# Fitting a nanobody to the CUB domain of nas-39

How does a binder grip a surface where greasy side chains lie among both acids and bases? It has to cover the hydrophobic groups without stranding nearby charges or exposed backbone away from water. That is the problem at this mostly β-strand site on the CUB domain of the zinc metalloproteinase nas-39 from Caenorhabditis elegans.

Our binder is a 124-residue nanobody. Every complex here is a computed model, and every binding outcome is a prediction rather than a measurement.

Target sequence: GGPIYANEGVIHSPKYPESYPPNSDCQWTIHVDENSQVAIEFVYFHLEQHKECIYDRLILTEGISKNSKKDGKEMSETFCGLIEKKTIVSKTNQISLRFFSDNSVQKTGFELRFTKE

Starting nanobody: QVQLVESGGGLVQPGGSLRLSCAASGFTLSNYDVGWFRQDPGKEREFVAALSSGGGSTAYADSVKGRFTISRDNAKNTLYLQMNNPKPEDTAVYYCARLRLLLGGEYSPNEKYWGQGTQVTVSS

Here is the predicted structure of the unmutated complex.
């Protein structure tokens, strides 16, 4: 968890490749070089499925700064279920990830690979 | 080295048709999200259409849905944009590009991998 200052790396759910524990709340913030973007590849991803992803979920967020609070713009997207062969790119050099799990139904979790773009 | 070369632009009458081509070299089109953007002078680039890697999904801007069709010929490593029933507001320089999917679902062109463009002019 916590801040990561690197232009590439791998992020796993807790205990990966074993099932993630219940009641997880993990956060990472990726910082790559200035004037670059963060590309996040979903190498493996399997969380509890839900139509609105309100149980186990991974939330990706960017664009938070003190200046952007005035216009209220924050880009976020929430993921659950089974995801294959997906890459998402940030608009900035920084992206936050937050993983939640509830008290039941655990799956394998995730392996995400990030690179600087 | 990666190159994308657009062709097929020109003058077209409203209600006619025109097919744009984008010849790719240095990479295999089907392995990447690819698509078309257009730009009027003094304006930002506008998304037109996208084709996913592998060819399973397409996306279109609302302004062109039902009129334009994106497709690919893997044997020729060439991306196409079929423009049916063009309107004067479709007048622009059209670019093909490798795409990035941004957080929030927007497609962005990879500026390193896009062509020089081809002009389409639809008479009014």
């Amino acid at each position: 968890g916590g801040p990561i200052y690197a232009n590439e790396g791998v992020i796993h759910s807790p205990k990966y490749p074993e099932s993630y524990p219940p009641n997880s709340d993990c956060q990472w913030t990726i910082h790559v070089d200035e004037n670059s973007q963060v590309a996040i590849e979903f190498v493996y991803f399997h969380l509890e499925q839900h139509k609105e992803c309100i149980y186990d979920r991974l939330i990706l967020t960017e664009g938070i700064s003190k200046n952007s609070k005035k216009d209220g713009k924050e880009m976020s997207e929430t993921f659950c279920g089974l995801i294959e062969k997906k890459t998402i790119v940030s608009k900035t050099n920084q992206i936050s990830l937050r993983f939640f799990s509830d008290n039941s139904v655990q799956k394998t979790g995730f392996e995400l690979r990030f690179t600087k773009e | 080295q990666v190159q994308l070369v657009e062709s097929g632009g020109g003058l077209v009458q409203p209600g006619g048709s025109l097919r744009l081509s984008c010849a790719a070299s240095g990479f295999t089109l089907s392995n990447y999200d690819v698509g078309w953007f257009r730009q009027d002078p003094g304006k930002e680039r506008e998304f037109v259409a996208a084709l996913s890697s592998g060819g399973g999904s397409t996306a279109y801007a609302d302004s062109v849905k039902g009129r334009f069709t994106i497709s690919r010929d893997n044997a020729k490593n060439t991306l196409y944009l079929q423009m049916n029933n063009p309107k004067p507001e479709d007048t622009a320089v059209y670019y093909c590009a490798r795409l990035r999917l941004l957080l929030g679902g927007e497609y962005s062109p990879n500026e390193k991998y896009w062509g020089q463009g081809t002009q389409v002019t639809v008479s009014s």

Numbering runs sequentially along each chain, with no antibody scheme. At the start, the binder's CDR3 loop makes the contacts. Its L103 rests against target L60, T61, E62, M75, E77 and I88, while its L101 and L103 form backbone hydrogen bonds with target V89. On either side, binder R100 and E106 form salt bridges with target E117 and K91, respectively.

Each round mutates the best design so far, called the parent.

## Round 1: L to R at position 101

Will arginine here let the binder engage the target more strongly?

Result: No, predicted binding is about the same, and the parent stays.

Binder R101 keeps the backbone bond to target V89, touches I88 and forms a salt bridge with E77. It also approaches target K86, whose positive charge may cancel the gain.

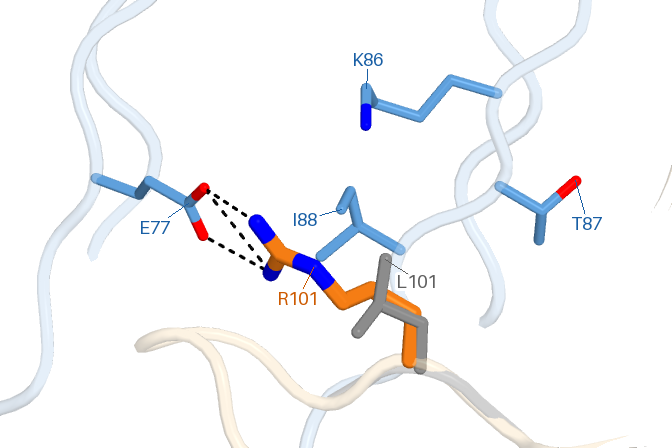
L to R at position 101, with the old side chain in gray, the new one in orange, and target E77, K86, T87 and I88 in blue. Dashes in these pictures mark polar contacts in a single prediction; the text follows the consensus of the predictions, so the two can differ.

## Round 2: R to L at position 100, G to N at 104, E to S at 111

Rank this triple mutant against the parent: which binds more strongly?

Result: Neither. They look equivalent in the prediction, so the parent is kept.

Binder L100 lies against target V89 and E117 without the salt bridge, and binder N104 trades a backbone bond to target E77 for contact with M75. Position 111 has no steady contact either way. Binder N110 gains a hydrogen bond to target E117, while binder L103 loses its backbone bond and E106 its salt bridge. Gains and losses may balance.

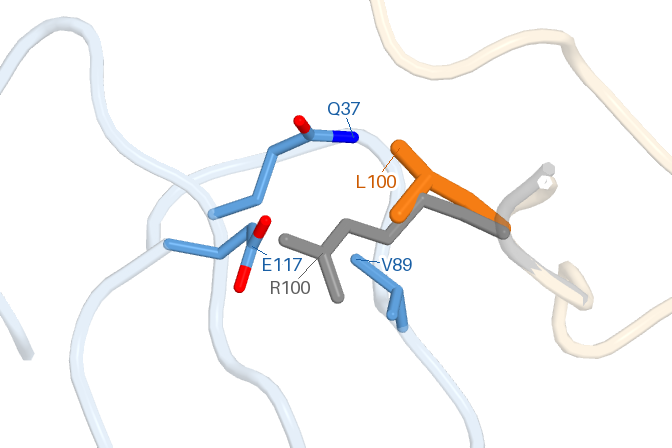
R to L at position 100, beside target Q37, V89 and E117.

## Round 3: L to V at position 101, L to F at 103, G to P at 104

Compared with the parent, does this version have improved binding?

Result: No, predicted binding declines sharply, and the mutations are dropped.

The model cannot place this binder reliably. Phenylalanine may crowd the patch around target L60 and I88, and proline restricts the loop and removes a backbone NH, but no single mutation can be blamed.

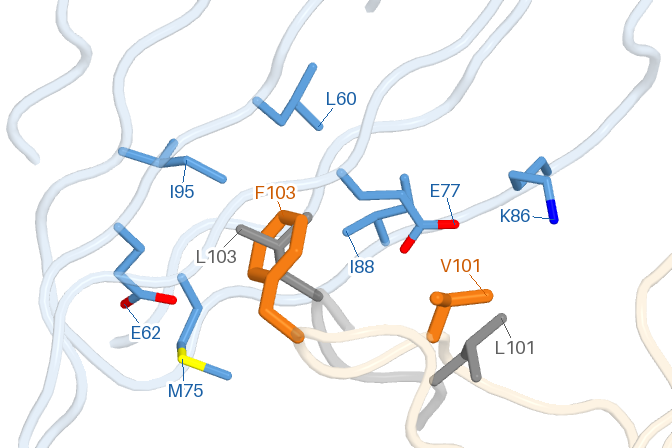
L to F at position 103 and L to V at 101, with target L60, E62, M75, E77 and I88.

## Round 4: R to Y at position 100, L to N at 102, E to D at 106

Do these mutations strengthen or weaken the complex?

Result: They are predicted to weaken it greatly. The parent stays.

No dependable binding geometry emerges. The mutations alter both of the binder's salt-bridging residues and the leucine lying against target V89 and K91, so several supports may fail together.

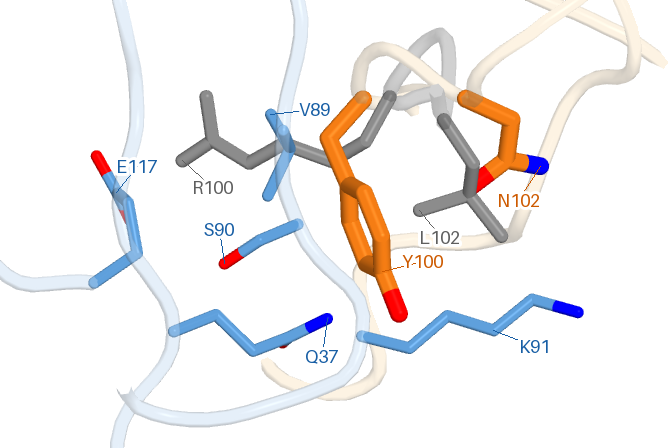
R to Y at position 100 and L to N at 102, overlaid on the parent's pose near target V89, K91 and E117.

## Round 5: L to F at position 101

Is the phenylalanine variant worse at binding than the parent?

Result: Yes, it is predicted to be worse, and it is set aside.

Binder L101 bonds to the backbone of target V89, but the variant's placement is uncertain. Since flexible arginine is tolerated here, a rigid ring may be harder to fit beside the target strand.

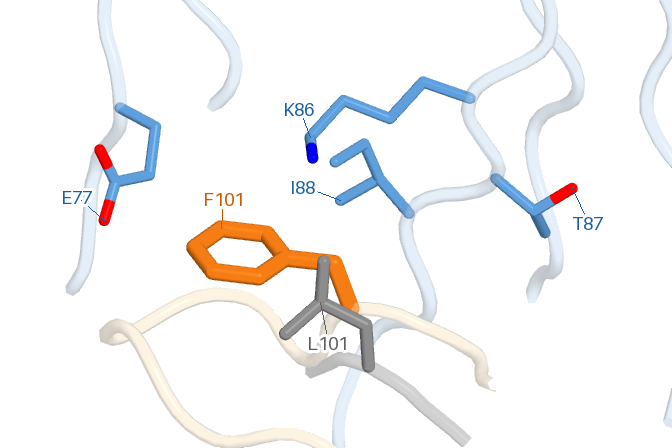
L to F at position 101, near target E77, K86, T87 and I88.

## Round 6: S to Q at position 53

Will this CDR2 mutation let the binder engage the target more strongly?

Result: Yes, predicted binding is stronger, and Q53 joins the parent.

Binder S53 has no steady contact. Glutamine rests against target K85 and hydrogen bonds to T87. Its longer reach appears to add a foothold outside CDR3, although binder E106 loses its salt bridge to target K91.

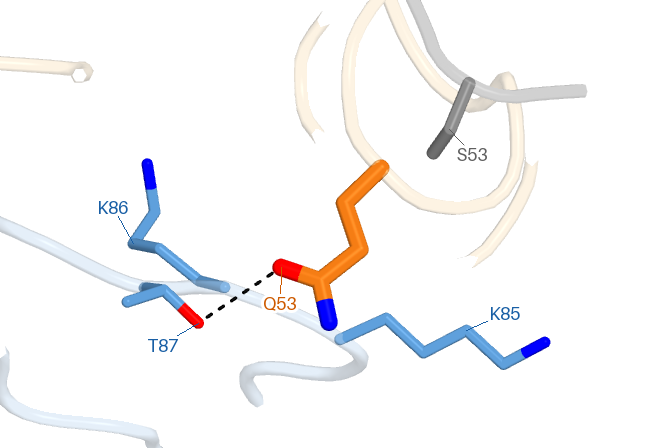
S to Q at position 53, with target K85, K86 and T87.

## Round 7: L to Q at position 103

Which binds more strongly, this variant or the parent?

Result: The parent, by a wide predicted margin, so L103 stays.

The leucine nestles among target L60, M75 and I88, whereas the glutamine variant has no reliable placement. A polar amide probably gives up water here and gets little in return.

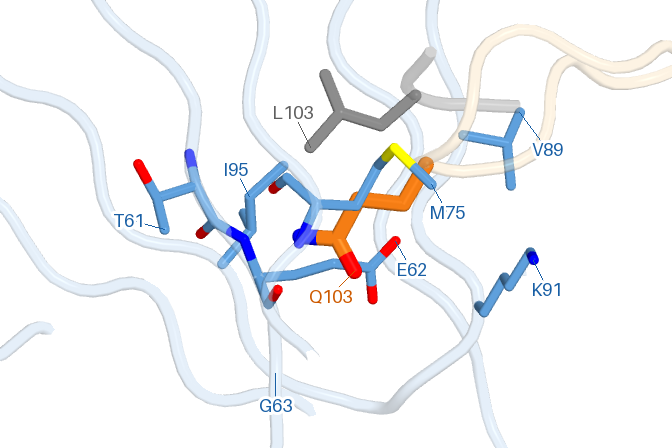
L to Q at position 103, overlaid on the parent's pose near target T61, E62, M75, V89 and I95.

## Round 8: L to V at position 103

Does valine improve binding over the parent?

Result: No, predicted binding falls steeply, and the parent is kept.

Binder V103 retains the backbone bond to target V89 and contact with E62, M75 and I88. It adds target S76 but loses L60, T61 and E77. Valine is hydrophobic, yet seems too short to fill the space.

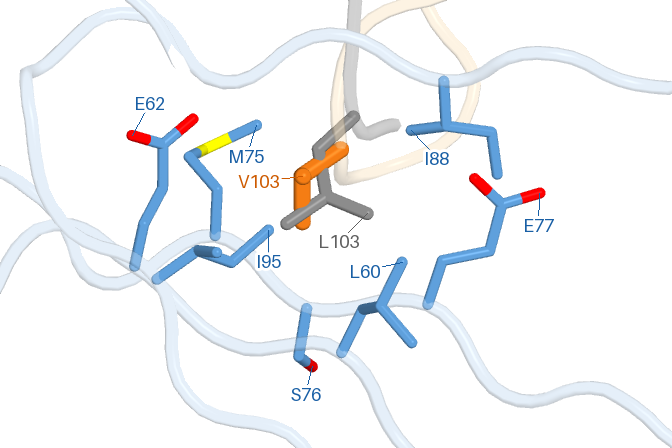
L to V at position 103, among target L60, E62, M75, S76 and I88.

## Round 9: R to Q at position 100, L to Y at 102, L to I at 103

Does this trio strengthen or weaken the complex?

Result: It weakens the modeled complex and is not carried forward.

Binder Q100 replaces the salt bridge to target E117 with a hydrogen bond. Binder Y102 adds contact with target S90, and binder E106 regains its salt bridge. Binder I103 picks up target S76, S90 and I95 but, like valine, loses L60, T61 and E77. Branching next to the backbone may suit this spot poorly, though the round does not isolate it.

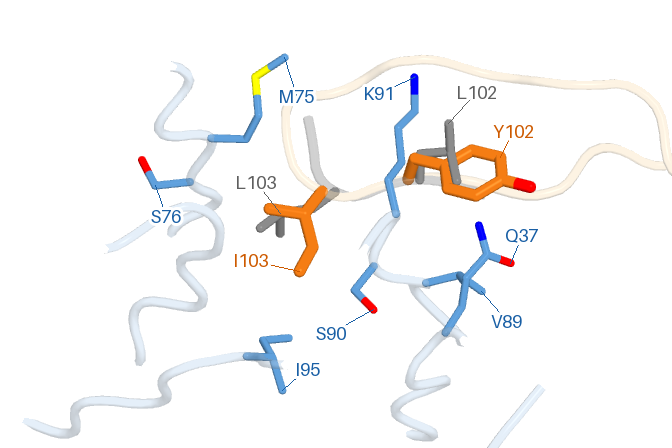
L to I at position 103 and L to Y at 102, with target M75, S76, V89, S90, K91 and I95.

## Round 10: S to D at position 30, L to R at 102, G to Q at 104

Is this variant worse at binding than the parent?

Result: No, it is predicted to be better, and all three mutations carry forward.

In CDR1, binder D30 makes a new salt bridge with target K85. Binder R102 hydrogen bonds to target Q37 and the backbone of V89 and S90, which a leucine side chain cannot do. Binder Q104 keeps the backbone bond to target E77, touches M75 and bonds to the S76 backbone. Meanwhile, binder E106 recovers its salt bridge and L103 loses its backbone bond.

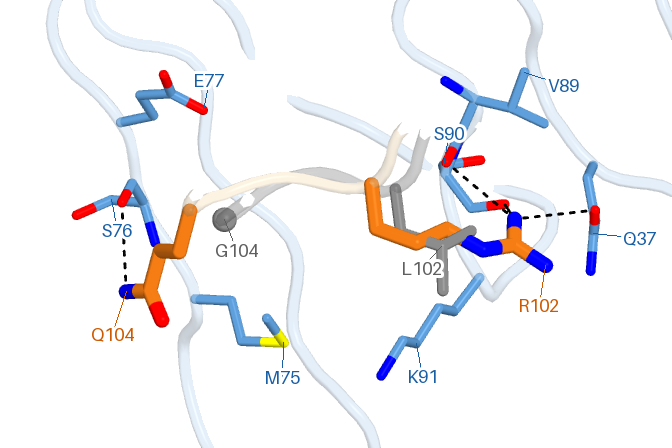
L to R at position 102 and G to Q at 104, with target Q37, M75, S76, E77, V89 and S90.

## Round 11: L to W at position 101, R to D at 102, L to H at 103

Will these mutations let the binder hold the target more tightly?

Result: No, predicted binding is far weaker. The parent stays.

The model finds no trustworthy arrangement. Plausible causes include a bulky ring at binder position 101, lost hydrogen bond donors at 102 and a polar ring at 103.

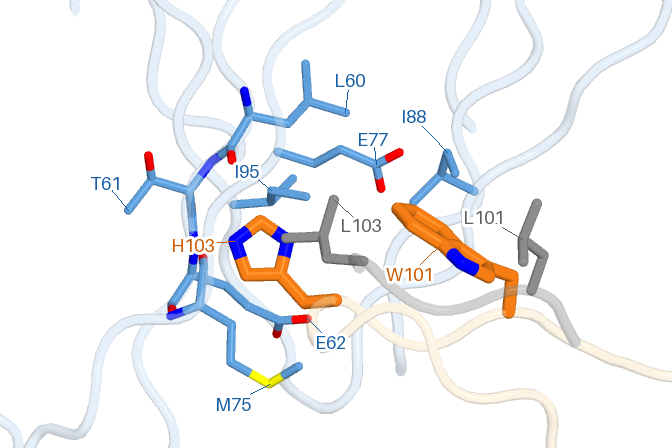
L to H at position 103 and L to W at 101, overlaid on the parent's pose near target L60, M75, E77 and I88.

## Round 12: R to L at position 102

Rank this reversion against the parent: which binds more strongly?

Result: The parent is predicted to bind more strongly, so R102 stays.

Leucine still touches target K91 but loses the hydrogen bonds to Q37, V89 and S90. Binder E106 also loses its salt bridge. This single change suggests that arginine contributes through that polar network.

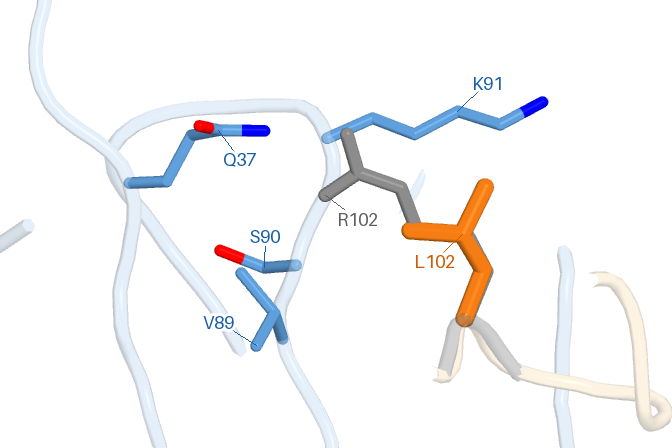
R to L at position 102, beside target Q37, V89, S90 and K91.

## Round 13: Q to S at position 53

Does returning to serine improve binding over the parent?

Result: No, predicted binding declines, and Q53 is kept.

The contacts with target K85 and T87 disappear, and binder L101 loses touch with target I88. Glutamine's reach seems to matter in this parent too.

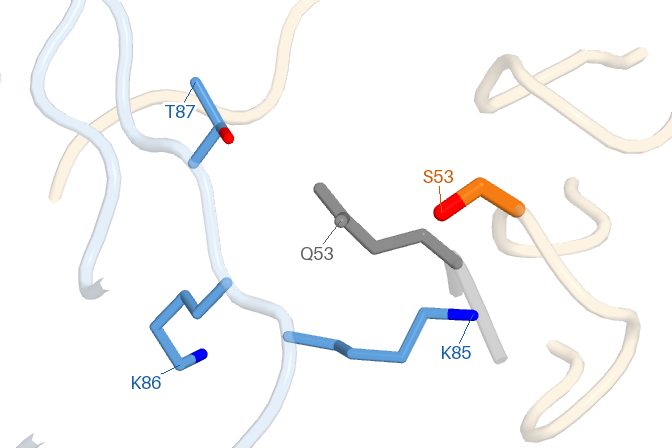
Q to S at position 53, near target K85, K86 and T87.

## Round 14: D to I at position 30, R to W at 100, L to R at 101

Does this combination strengthen or weaken the complex?

Result: It strengthens the modeled complex and becomes the parent.

Binder I30 gives up the salt bridge to target K85, and binder W100 lies against target V89 and E117 with no charge pairing. Binder R101 forms a salt bridge with target E77, again close to K86. Binder Q53 adds a bond to the target T87 backbone, and binder L103 regains contact with target E77.

Arginine at 101 alone makes little difference in round 1, so tryptophan's broad surface or the changed surroundings may matter. The contacts do not settle which.

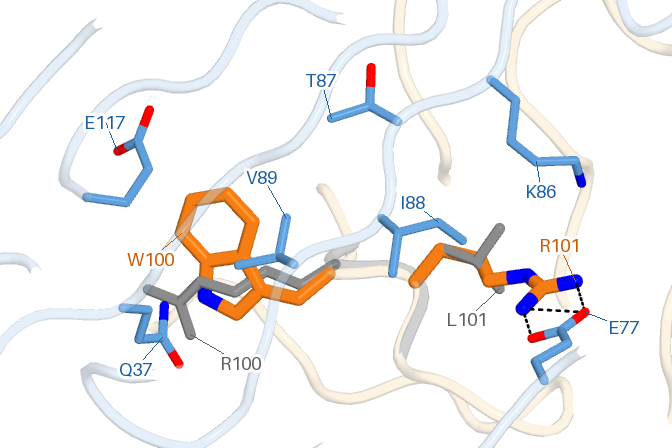
L to R at position 101 and R to W at 100, with target E77, K86, I88, V89 and E117.

## Round 15: L to Y at position 103, G to P at 105, E to D at 106

Is this variant worse at binding than the parent?

Result: Yes, it is predicted to be much worse, and the parent stands.

Its placement is too uncertain to read contacts. Tyrosine may overfill the leucine's space, proline may distort the loop where glycine only grazes target E77, and aspartate may fall short of target K91.

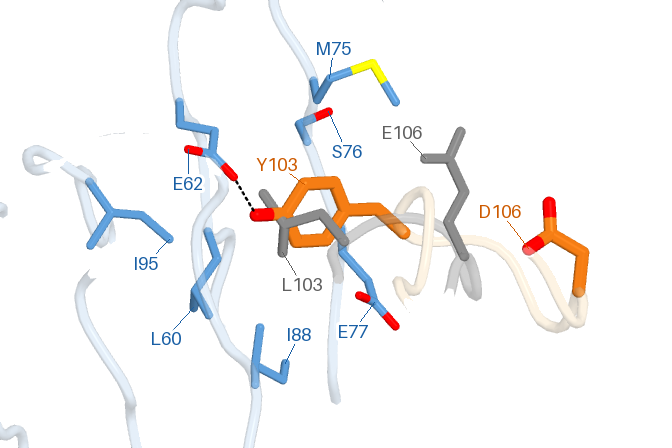
L to Y at position 103 and E to D at 106, with target L60, E62, M75, E77 and I88.

## What this target wants from a binder

The best design overall comes from round 14: QVQLVESGGGLVQPGGSLRLSCAASGFTLINYDVGWFRQDPGKEREFVAALSQGGGSTAYADSVKGRFTISRDNAKNTLYLQMNNPKPEDTAVYYCARLWRRLQGEYSPNEKYWGQGTQVTVSS

It differs from the start at I30, Q53, W100, R101, R102 and Q104. It is predicted to bind far better, with a confidently modeled interface.

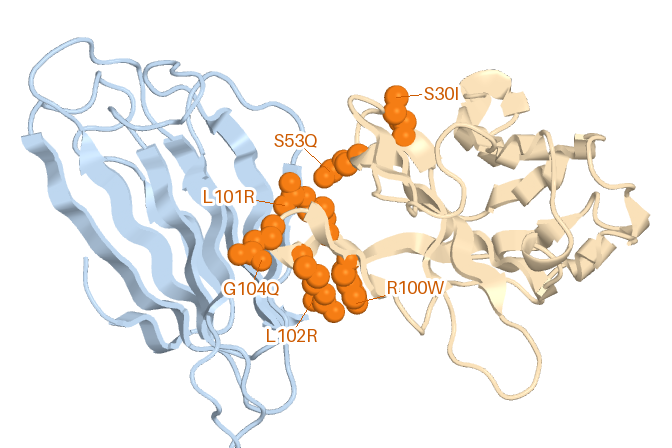
The final complex, with the target in pale blue, the binder in pale orange and side chains that differ from the start as orange spheres.

The predictions favor leucine at binder position 103, against target L60, M75 and I88. Every variant that replaces it fares worse, and glutamine or valine alone causes a large drop. They also favor long hydrogen-bonding side chains at two positions, each supported by a reversion: binder R102 for target Q37 and the V89 and S90 backbone, and binder Q53 for target T87.

Binder W100, R101 and Q104 extend the interface, but their predicted benefit appears only in combinations. Binder E106 pairs with target K91, while I30 makes no steady contact. Individual salt bridges seem negotiable, since some improved designs lose them.

The predictions argue against shorter or polar residues at binder position 103 and phenylalanine at 101. More tentatively, because these appear only alongside other mutations, they disfavor rings at 103, aspartate at 102 or 106, and proline at 104 or 105.